The target was a YwpF-like protein from Bacillaceae.

Target sequence: MKTFKLVGLSVIDDERQRQDIPFIDGLIINKEDGQNRWLVEAYLDDEYEPVFASLQQQPEFQLQVTITNPGNDPANMLVAVRSITKMNGHISVLMEGLMIPRRTRLAEIVLEGLVEKGLQGEALLQAFRQQFRQQMEKQQNAKAPREAKR

Starting binder: MTIREFLEKVFPRLDSDEAKYELSQFIEEVDDEELSPESYRKALRELKDFSGEILEVFFEVAREVFEAAQ

The two are predicted to dock like this:
Amino acid sequence: MKTFKLVGLSVIDDERQRQDIPFIDGLIINKEDGQNRWLVEAYLDDEYEPVFASLQQQPEFQLQVTITNPGNDPANMLVAVRSITKMNGHISVLMEGLMIPRRTRLAEIVLEGLVEKGLQGEALLQAFRQQFRQQMEKQQNAKAPREAKR
Amino acid sequence: MTIREFLEKVFPRLDSDEAKYELSQFIEEVDDEELSPESYRKALRELKDFSGEILEVFFEVAREVFEAAQ
Repeated sequence: MKTFKLVGLSVIDDERQRQDIPFIDGLIINKEDGQNRWLVEAYLDDEYEPVFASLQQQPEFQLQVTITNPGNDPANMLVAVRSITKMNGHISVLMEGLMIPRRTRLAEIVLEGLVEKGLQGEALLQAFRQQFRQQMEKQQNAKAPREAKR
Repeated sequence: MTIREFLEKVFPRLDSDEAKYELSQFIEEVDDEELSPESYRKALRELKDFSGEILEVFFEVAREVFEAAQ
């Protein structure tokens, strides 16, 4: 298992609403179990308990996490709430799931934008293929060497 | 209960000899404070570089202990 510092946390509910969650501290843990499972633990003010209790009713939801340095790009995960532990004015929320590959998240963003513009059917498909290809090229150029070591 | 007593609840749930050895060393060195949210977070920060088996069991025991303290 490898453990990383949690430095940013956002939840995306089933209505695609993104909520930034302030937290005191937290951990991201790669289980390295051959199943690509990850744990996210967050220590938060208990005012956020209703948010996570509601999310616990869902079999899965999207999570954005920023790992190690605040300047790193957020990573997207598909997780479930595993537990919510009350600790006198705070909660510890444990979530477990999988990292969403950047290609998958990029595809969702492109598709959402085209649907918001009202595209349907063949027009949607053609615009998606073009814009997804363009975004994939941008992502590969933006992935020019990043100092991820240290 | 104390932090050491809390960790003694974690120990018997570990499967690997490596995890048992790591935790036994930590138990001997830990400040034996009364268990509180603060001392729990302090212990967790010291354990984060240990075997992830320890961390997962640590979270499970914490849920049980803090729920029982209501």

All structures and outcomes described here were predicted by computation and judged at the binding interface, not measured.

The first trial, L44M, changed a leucine in the binder's helix 3 that rested against target Leu27. Predicted binding stayed flat, and the starting design remained the parent. Met44 only grazed target Asp25 and Leu27. Elsewhere in the binder, Lys48 lost its backbone hydrogen bond to target Thr3 and Phe59 left target Ile29, while Leu55 reached target Leu27, which may have compensated.

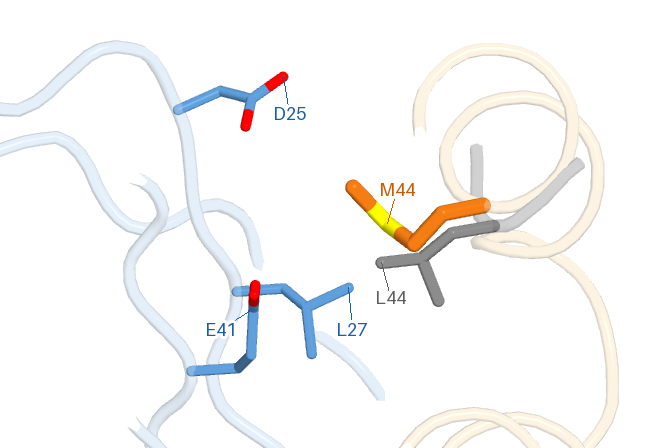
L44M is shown near target Asp25, Leu27 and Glu41, with the old side chain in gray, the new one in orange and target residues in blue. Only one of the repeated predictions is pictured each time, with dashes for its possible hydrogen bonds; the text counts only contacts that most of the models share.

L44F+F59L changed the same leucine together with Phe59 of helix 4, whose ring lay across target Ile29, Glu41 and Leu94. The pair appeared to leave predicted affinity lower. Phe44 touched target Leu27 and Glu41, but Leu59 fell short of Ile29, and binder Lys48 lost its bond to target Thr3. The smaller side chain at 59 may have covered the target's strands less well, though neither substitution was tested alone.

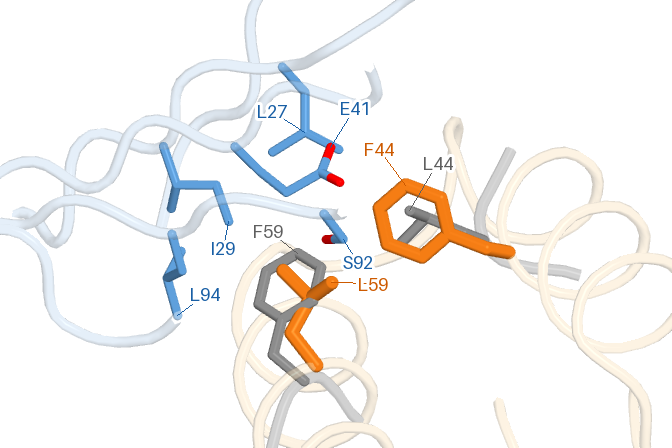
L44F+F59L is shown with target Leu27, Ile29, Glu41 and Leu94.

Y40F removed the hydroxyl from a helix 3 tyrosine that leaned on target Met87. The variant was expected to bind less tightly than the parent. Phe40 still met Met87, but binder Lys48 and Phe59 drew away from target Leu27 and Ile29, respectively. The hydroxyl may have helped to seat the helices, although the local contacts did not explain the loss.

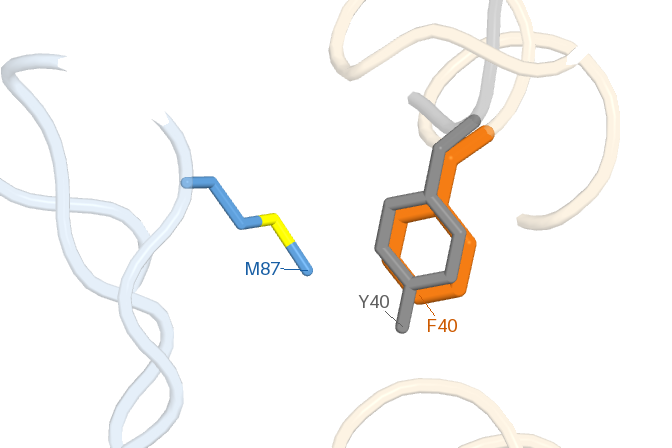
Y40F is shown beside target Met87.

R41M replaced a helix 3 arginine that formed salt bridges with target Asp25 and Glu41 and lay against target Tyr43. The substitution made the modelled binding far worse. The variant could not be placed reliably on the target, so it offered no contacts to inspect. Methionine retains much of arginine's length without its charge, which suggested that pairing with this acidic patch anchored the binder.

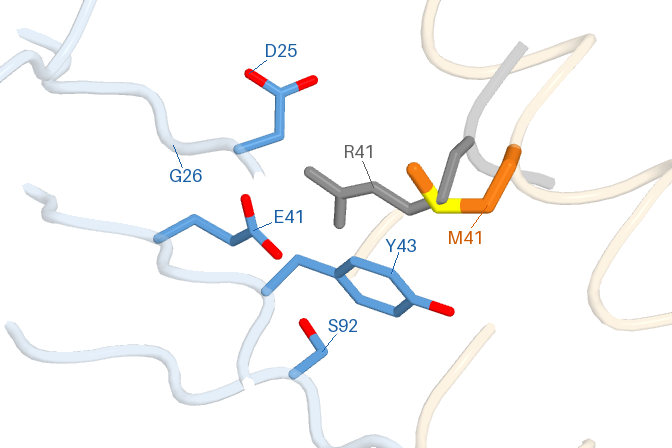
R41M is shown with target Asp25, Glu41 and Tyr43.

F66E put a glutamate in place of the helix 4 ring that covered target Thr85 and Met87. The prediction placed it below the parent. Glu66 touched target Thr85 and Lys86 but no longer Met87, and the contacts of binder Lys48 with target Thr3 and binder Phe59 with target Ile29 also went. A carboxylate was probably a poor substitute for an aromatic ring beside the nonpolar methionine.

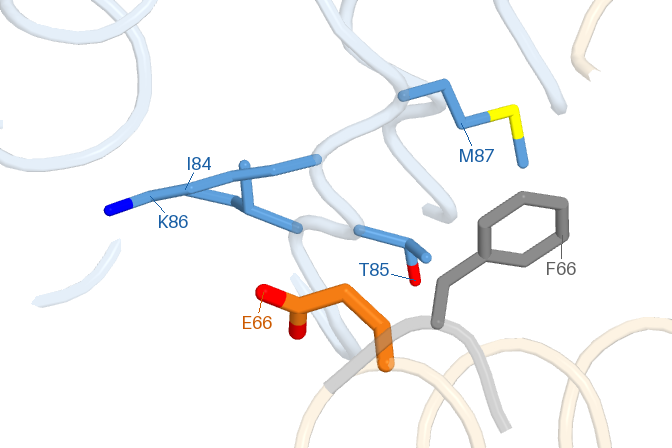
F66E is shown with target Thr85, Lys86 and Met87.

R63M altered a helix 4 arginine that lay against target Ser83 without forming a salt bridge to the target. With this substitution, computed binding fell sharply. Met63 only skimmed target Ser83 and Thr85, and binder Lys48 came off target Leu27. Looser contact with the strand may have contributed, but these small changes did not account for so large a drop.

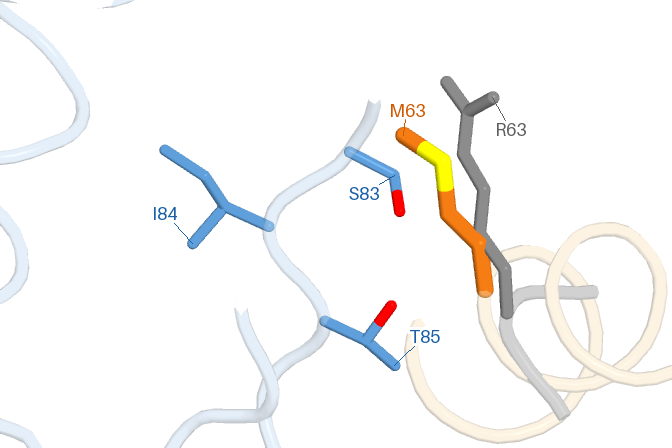
R63M is shown alongside target Ser83, Ile84 and Thr85.

R45N shortened and neutralized another helix 3 arginine, one that formed a salt bridge with target Asp25. Predicted affinity seemed to stay where it was, and the substitution was not kept. Asn45 made a hydrogen bond to the same aspartate, while binder Lys48 lost touch with target Leu27. A neutral polar partner apparently sufficed here, perhaps because binder Arg41 still supplied a countercharge.

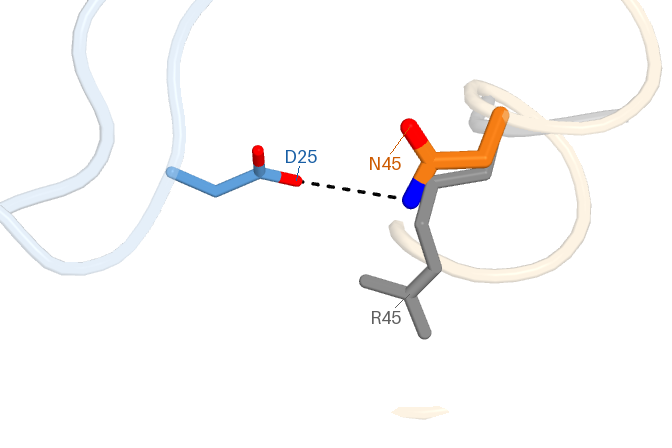
R45N is shown next to target Asp25.

R63V exchanged the binder arginine resting on target Ser83 for a short, branched residue. This variant was predicted to bind less tightly than the parent. Val63 made only glancing contact with target Ser83 and Thr85, and binder Lys48 again left target Leu27. Like methionine, valine seemed unable to lie closely against this strand, so hydrophobicity alone was probably not enough.

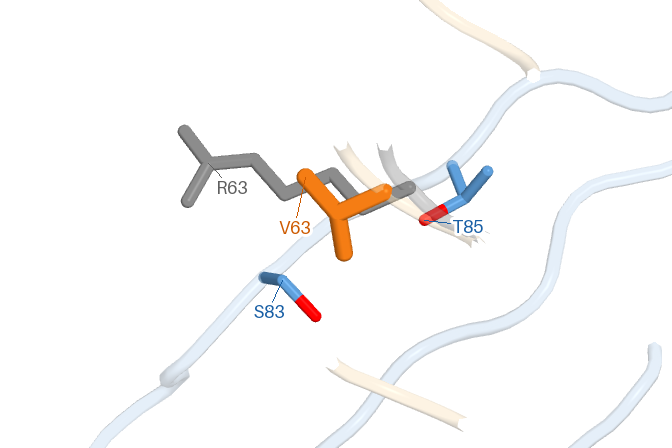
R63V is shown with target Ser83 and Thr85.

L44Y+R45D changed neighbors in helix 3, the leucine on target Leu27 and the arginine paired with target Asp25. Together they made predicted binding much worse. Tyr44 stayed on Leu27, but Asp45 brought a negative charge close to Asp25. Binder Lys48 lost target Leu27, and binder Leu55 and Phe59 both lost target Ile29. Charge repulsion was a plausible cause, given that neutral asparagine had been tolerated at 45, but the bulkier tyrosine could also have disturbed the fit.

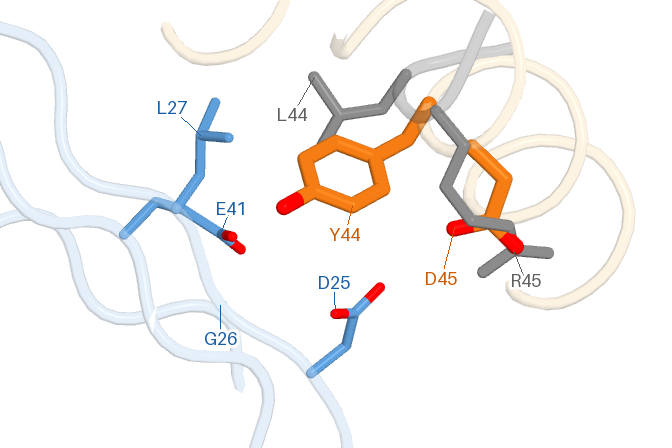
L44Y+R45D is shown with target Asp25, Leu27 and Glu41.

E60L replaced a helix 4 glutamate that formed a salt bridge with target Arg82. The computed result was level with the parent, which was retained. Leu60 found no consistent partner on the target, and binder Glu56 lay less closely against Arg82 while keeping its own salt bridge to it. That remaining bridge may have made Glu60 dispensable.

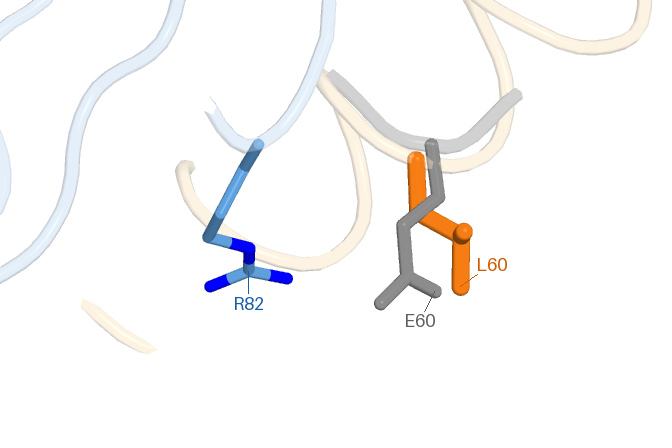
E60L is shown beside target Arg82.

L55F+R63Y brought aromatic rings into helix 4, where Leu55 had touched target Ile29 and Arg63 had touched target Ser83. Predicted binding went up, and the variant became the parent. Tyr63 stretched along target Ser83, Ile84 and Thr85. Phe55 moved onto target Leu27, which binder Leu44 and Lys48 gave up, and Lys48 also lost its bond to target Thr3. A flat ring at 63 may have covered the strand as methionine and valine had not, but this trial alone could not assign the credit.

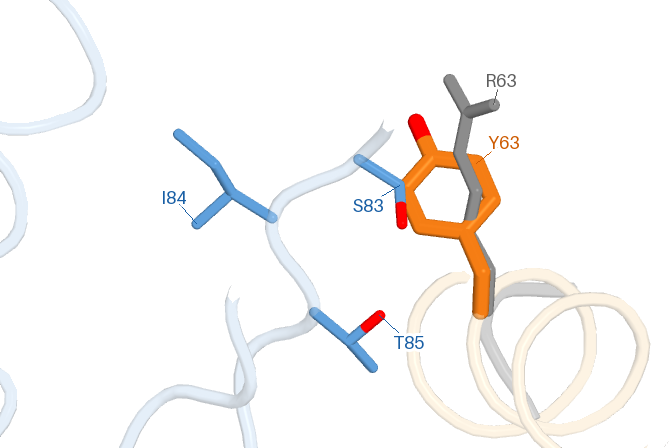
The R63Y substitution is shown with target Ser83, Ile84 and Thr85.

G52V added a side chain to a helix 4 glycine that only brushed target Met1, Thr3 and Ile29. It appeared to leave modelled affinity higher, and it was carried forward with L55F+R63Y. Val52 nestled against target Ile29 and Lys31. Binder Leu44 regained target Leu27, binder Phe59 regained target Ile29, and binder Arg41 drew closer to target Asp25, although binder Tyr63 slipped off target Ser83. Valine probably filled a space that glycine had left open, meeting the isoleucine and the nonpolar stem of the lysine.

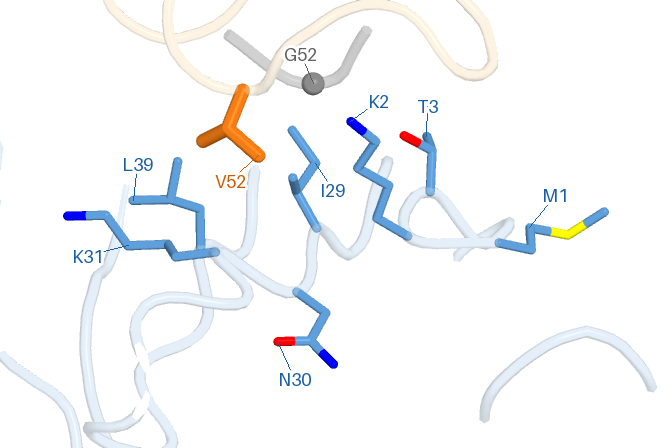
G52V is shown among target Met1, Thr3, Ile29 and Lys31.

F59L+F66E removed the helix 4 rings that covered target Ile29, Glu41 and Leu94 (Phe59) and target Thr85 and Met87 (Phe66). The variant was expected to bind far less tightly than the parent. No dependable model of the complex emerged. Both substitutions had appeared in earlier losses, and together they probably stripped away too much nonpolar contact to hold the helix on the target.

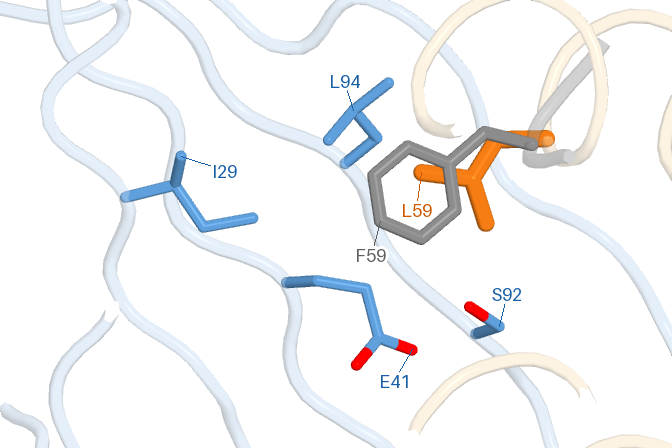
The F59L substitution is shown with target Ile29, Glu41 and Leu94.

D49N neutralized an aspartate in the binder loop between helices 3 and 4, which lay just within reach of target Met1 and Thr3. It made no appreciable difference to predicted binding and was not adopted. Asn49 had the same faint contacts, suggesting that the charge mattered little at this edge of the interface.

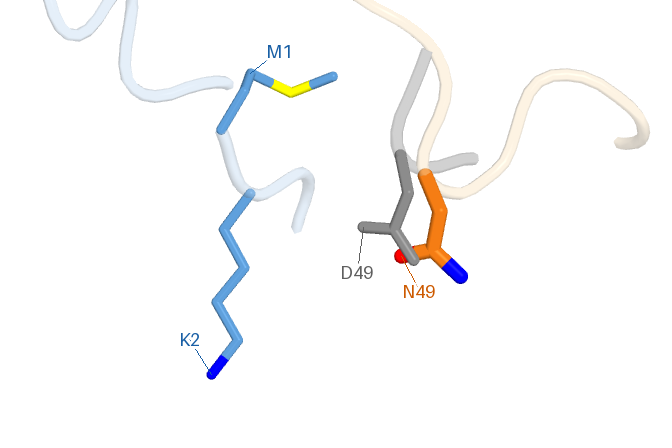
D49N is shown near target Met1 and Lys2.

F50L changed the next residue of that loop, a phenylalanine in light contact with target Lys2. The prediction put it level with the parent, which stayed unchanged. Leu50 had no persistent contact with the target, so the ring had probably contributed little to binding.

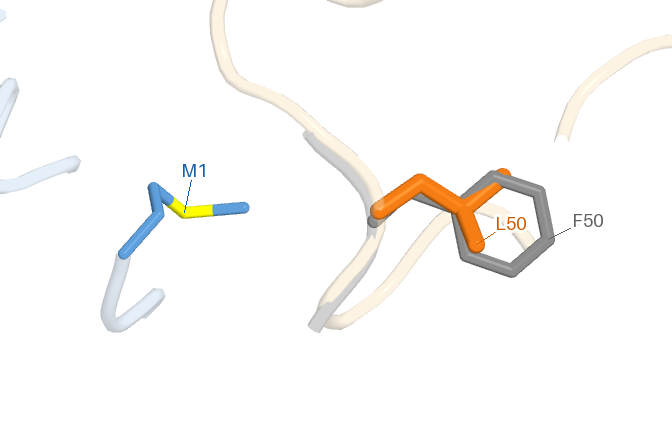
F50L is shown near target Met1.

R41E+R45Q reversed the charge of binder Arg41, which bridged target Asp25 and Glu41 and lay against Tyr43, and neutralized binder Arg45, which also paired with Asp25. With both applied, predicted binding dropped steeply. The binder's position on the target became uncertain. Glu41 of the binder would have faced an acidic patch with neither arginine left to offset it. The earlier single substitutions pointed to position 41 as the likelier cause, though this pair was not separated.

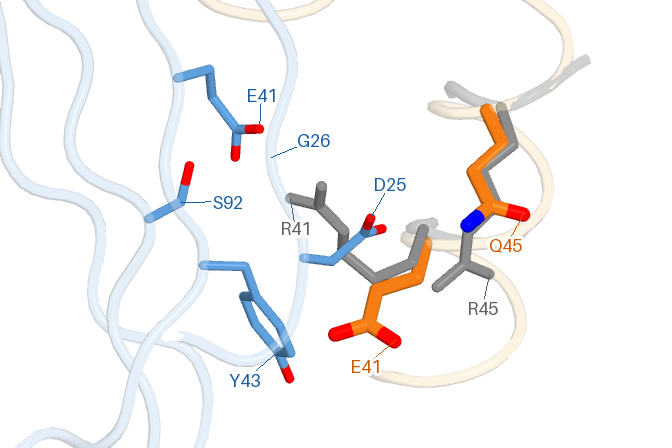
R41E+R45Q is laid onto the parent's pose, with target Asp25, Glu41 and Tyr43 drawn.

F55L restored the original leucine in helix 4, where the parent's phenylalanine now touched target Leu27 and Ile29. Computed affinity came out higher, and the substitution was kept. Leu55 held only Ile29, while binder Lys48 returned to target Leu27 and made backbone hydrogen bonds to target Lys2 and Thr3. Binder Val52 left target Ile29, and binder Arg41 sat less snugly against target Asp25 but kept the salt bridge. The smaller leucine may have given Lys48 room to settle. The result also suggested that Tyr63 had driven the gain from L55F+R63Y, although Val52 had since changed the surroundings.

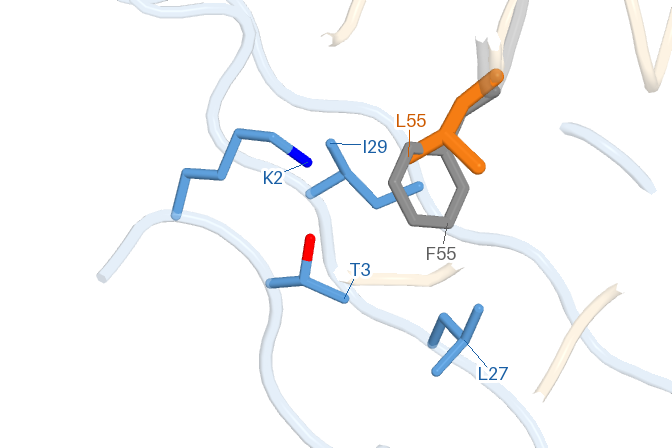
F55L is shown with target Lys2, Thr3, Leu27 and Ile29.

That variant was the best design overall, and it differed from the start only by G52V+R63Y. It was predicted to bind far better than the starting binder, and its interface was modelled with confidence.

Final binder: MTIREFLEKVFPRLDSDEAKYELSQFIEEVDDEELSPESYRKALRELKDFSVEILEVFFEVAYEVFEAAQ

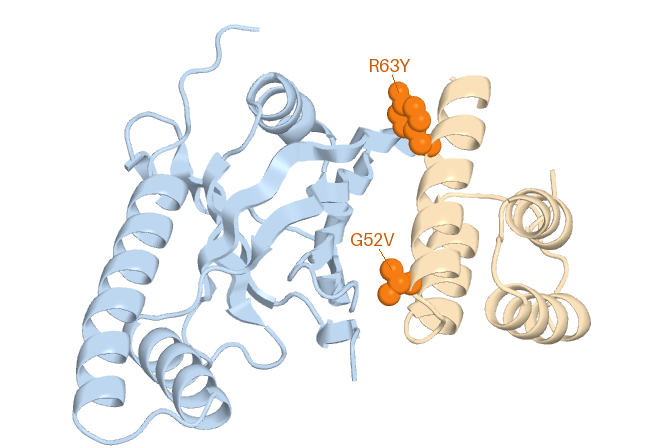
The final complex is shown with the target in pale blue, the binder in pale orange and the side chains that differ from the start as orange spheres.

Taken together, the predictions favored a binder that combined a charged anchor with close coverage of the target's strands. The anchor was binder Arg41, set against target Asp25, Glu41 and Tyr43. Along helix 4, they favored aromatic side chains: Phe59 over target Ile29, Glu41 and Leu94, Tyr63 along target Ser83 to Thr85, and Phe66 over target Thr85 and Met87. The evidence for Phe59 and Tyr63 came from paired substitutions. Binder Tyr40, also on target Met87, did better with its hydroxyl than without. Near target Ile29 and Lys31, moderate aliphatic residues were preferred, valine at binder position 52 and leucine at 55, in an arrangement that let the backbone of binder Lys48 bond to the target's N-terminal residues.

Binder positions 44, 45, 49, 50 and 60 each tolerated the single substitution tried there, without a predicted gain. The predictions argued against removing the positive charge at 41, placing acidic residues opposite target Asp25 or at position 66, using methionine or valine at 63, and giving up the rings at 59 and 66.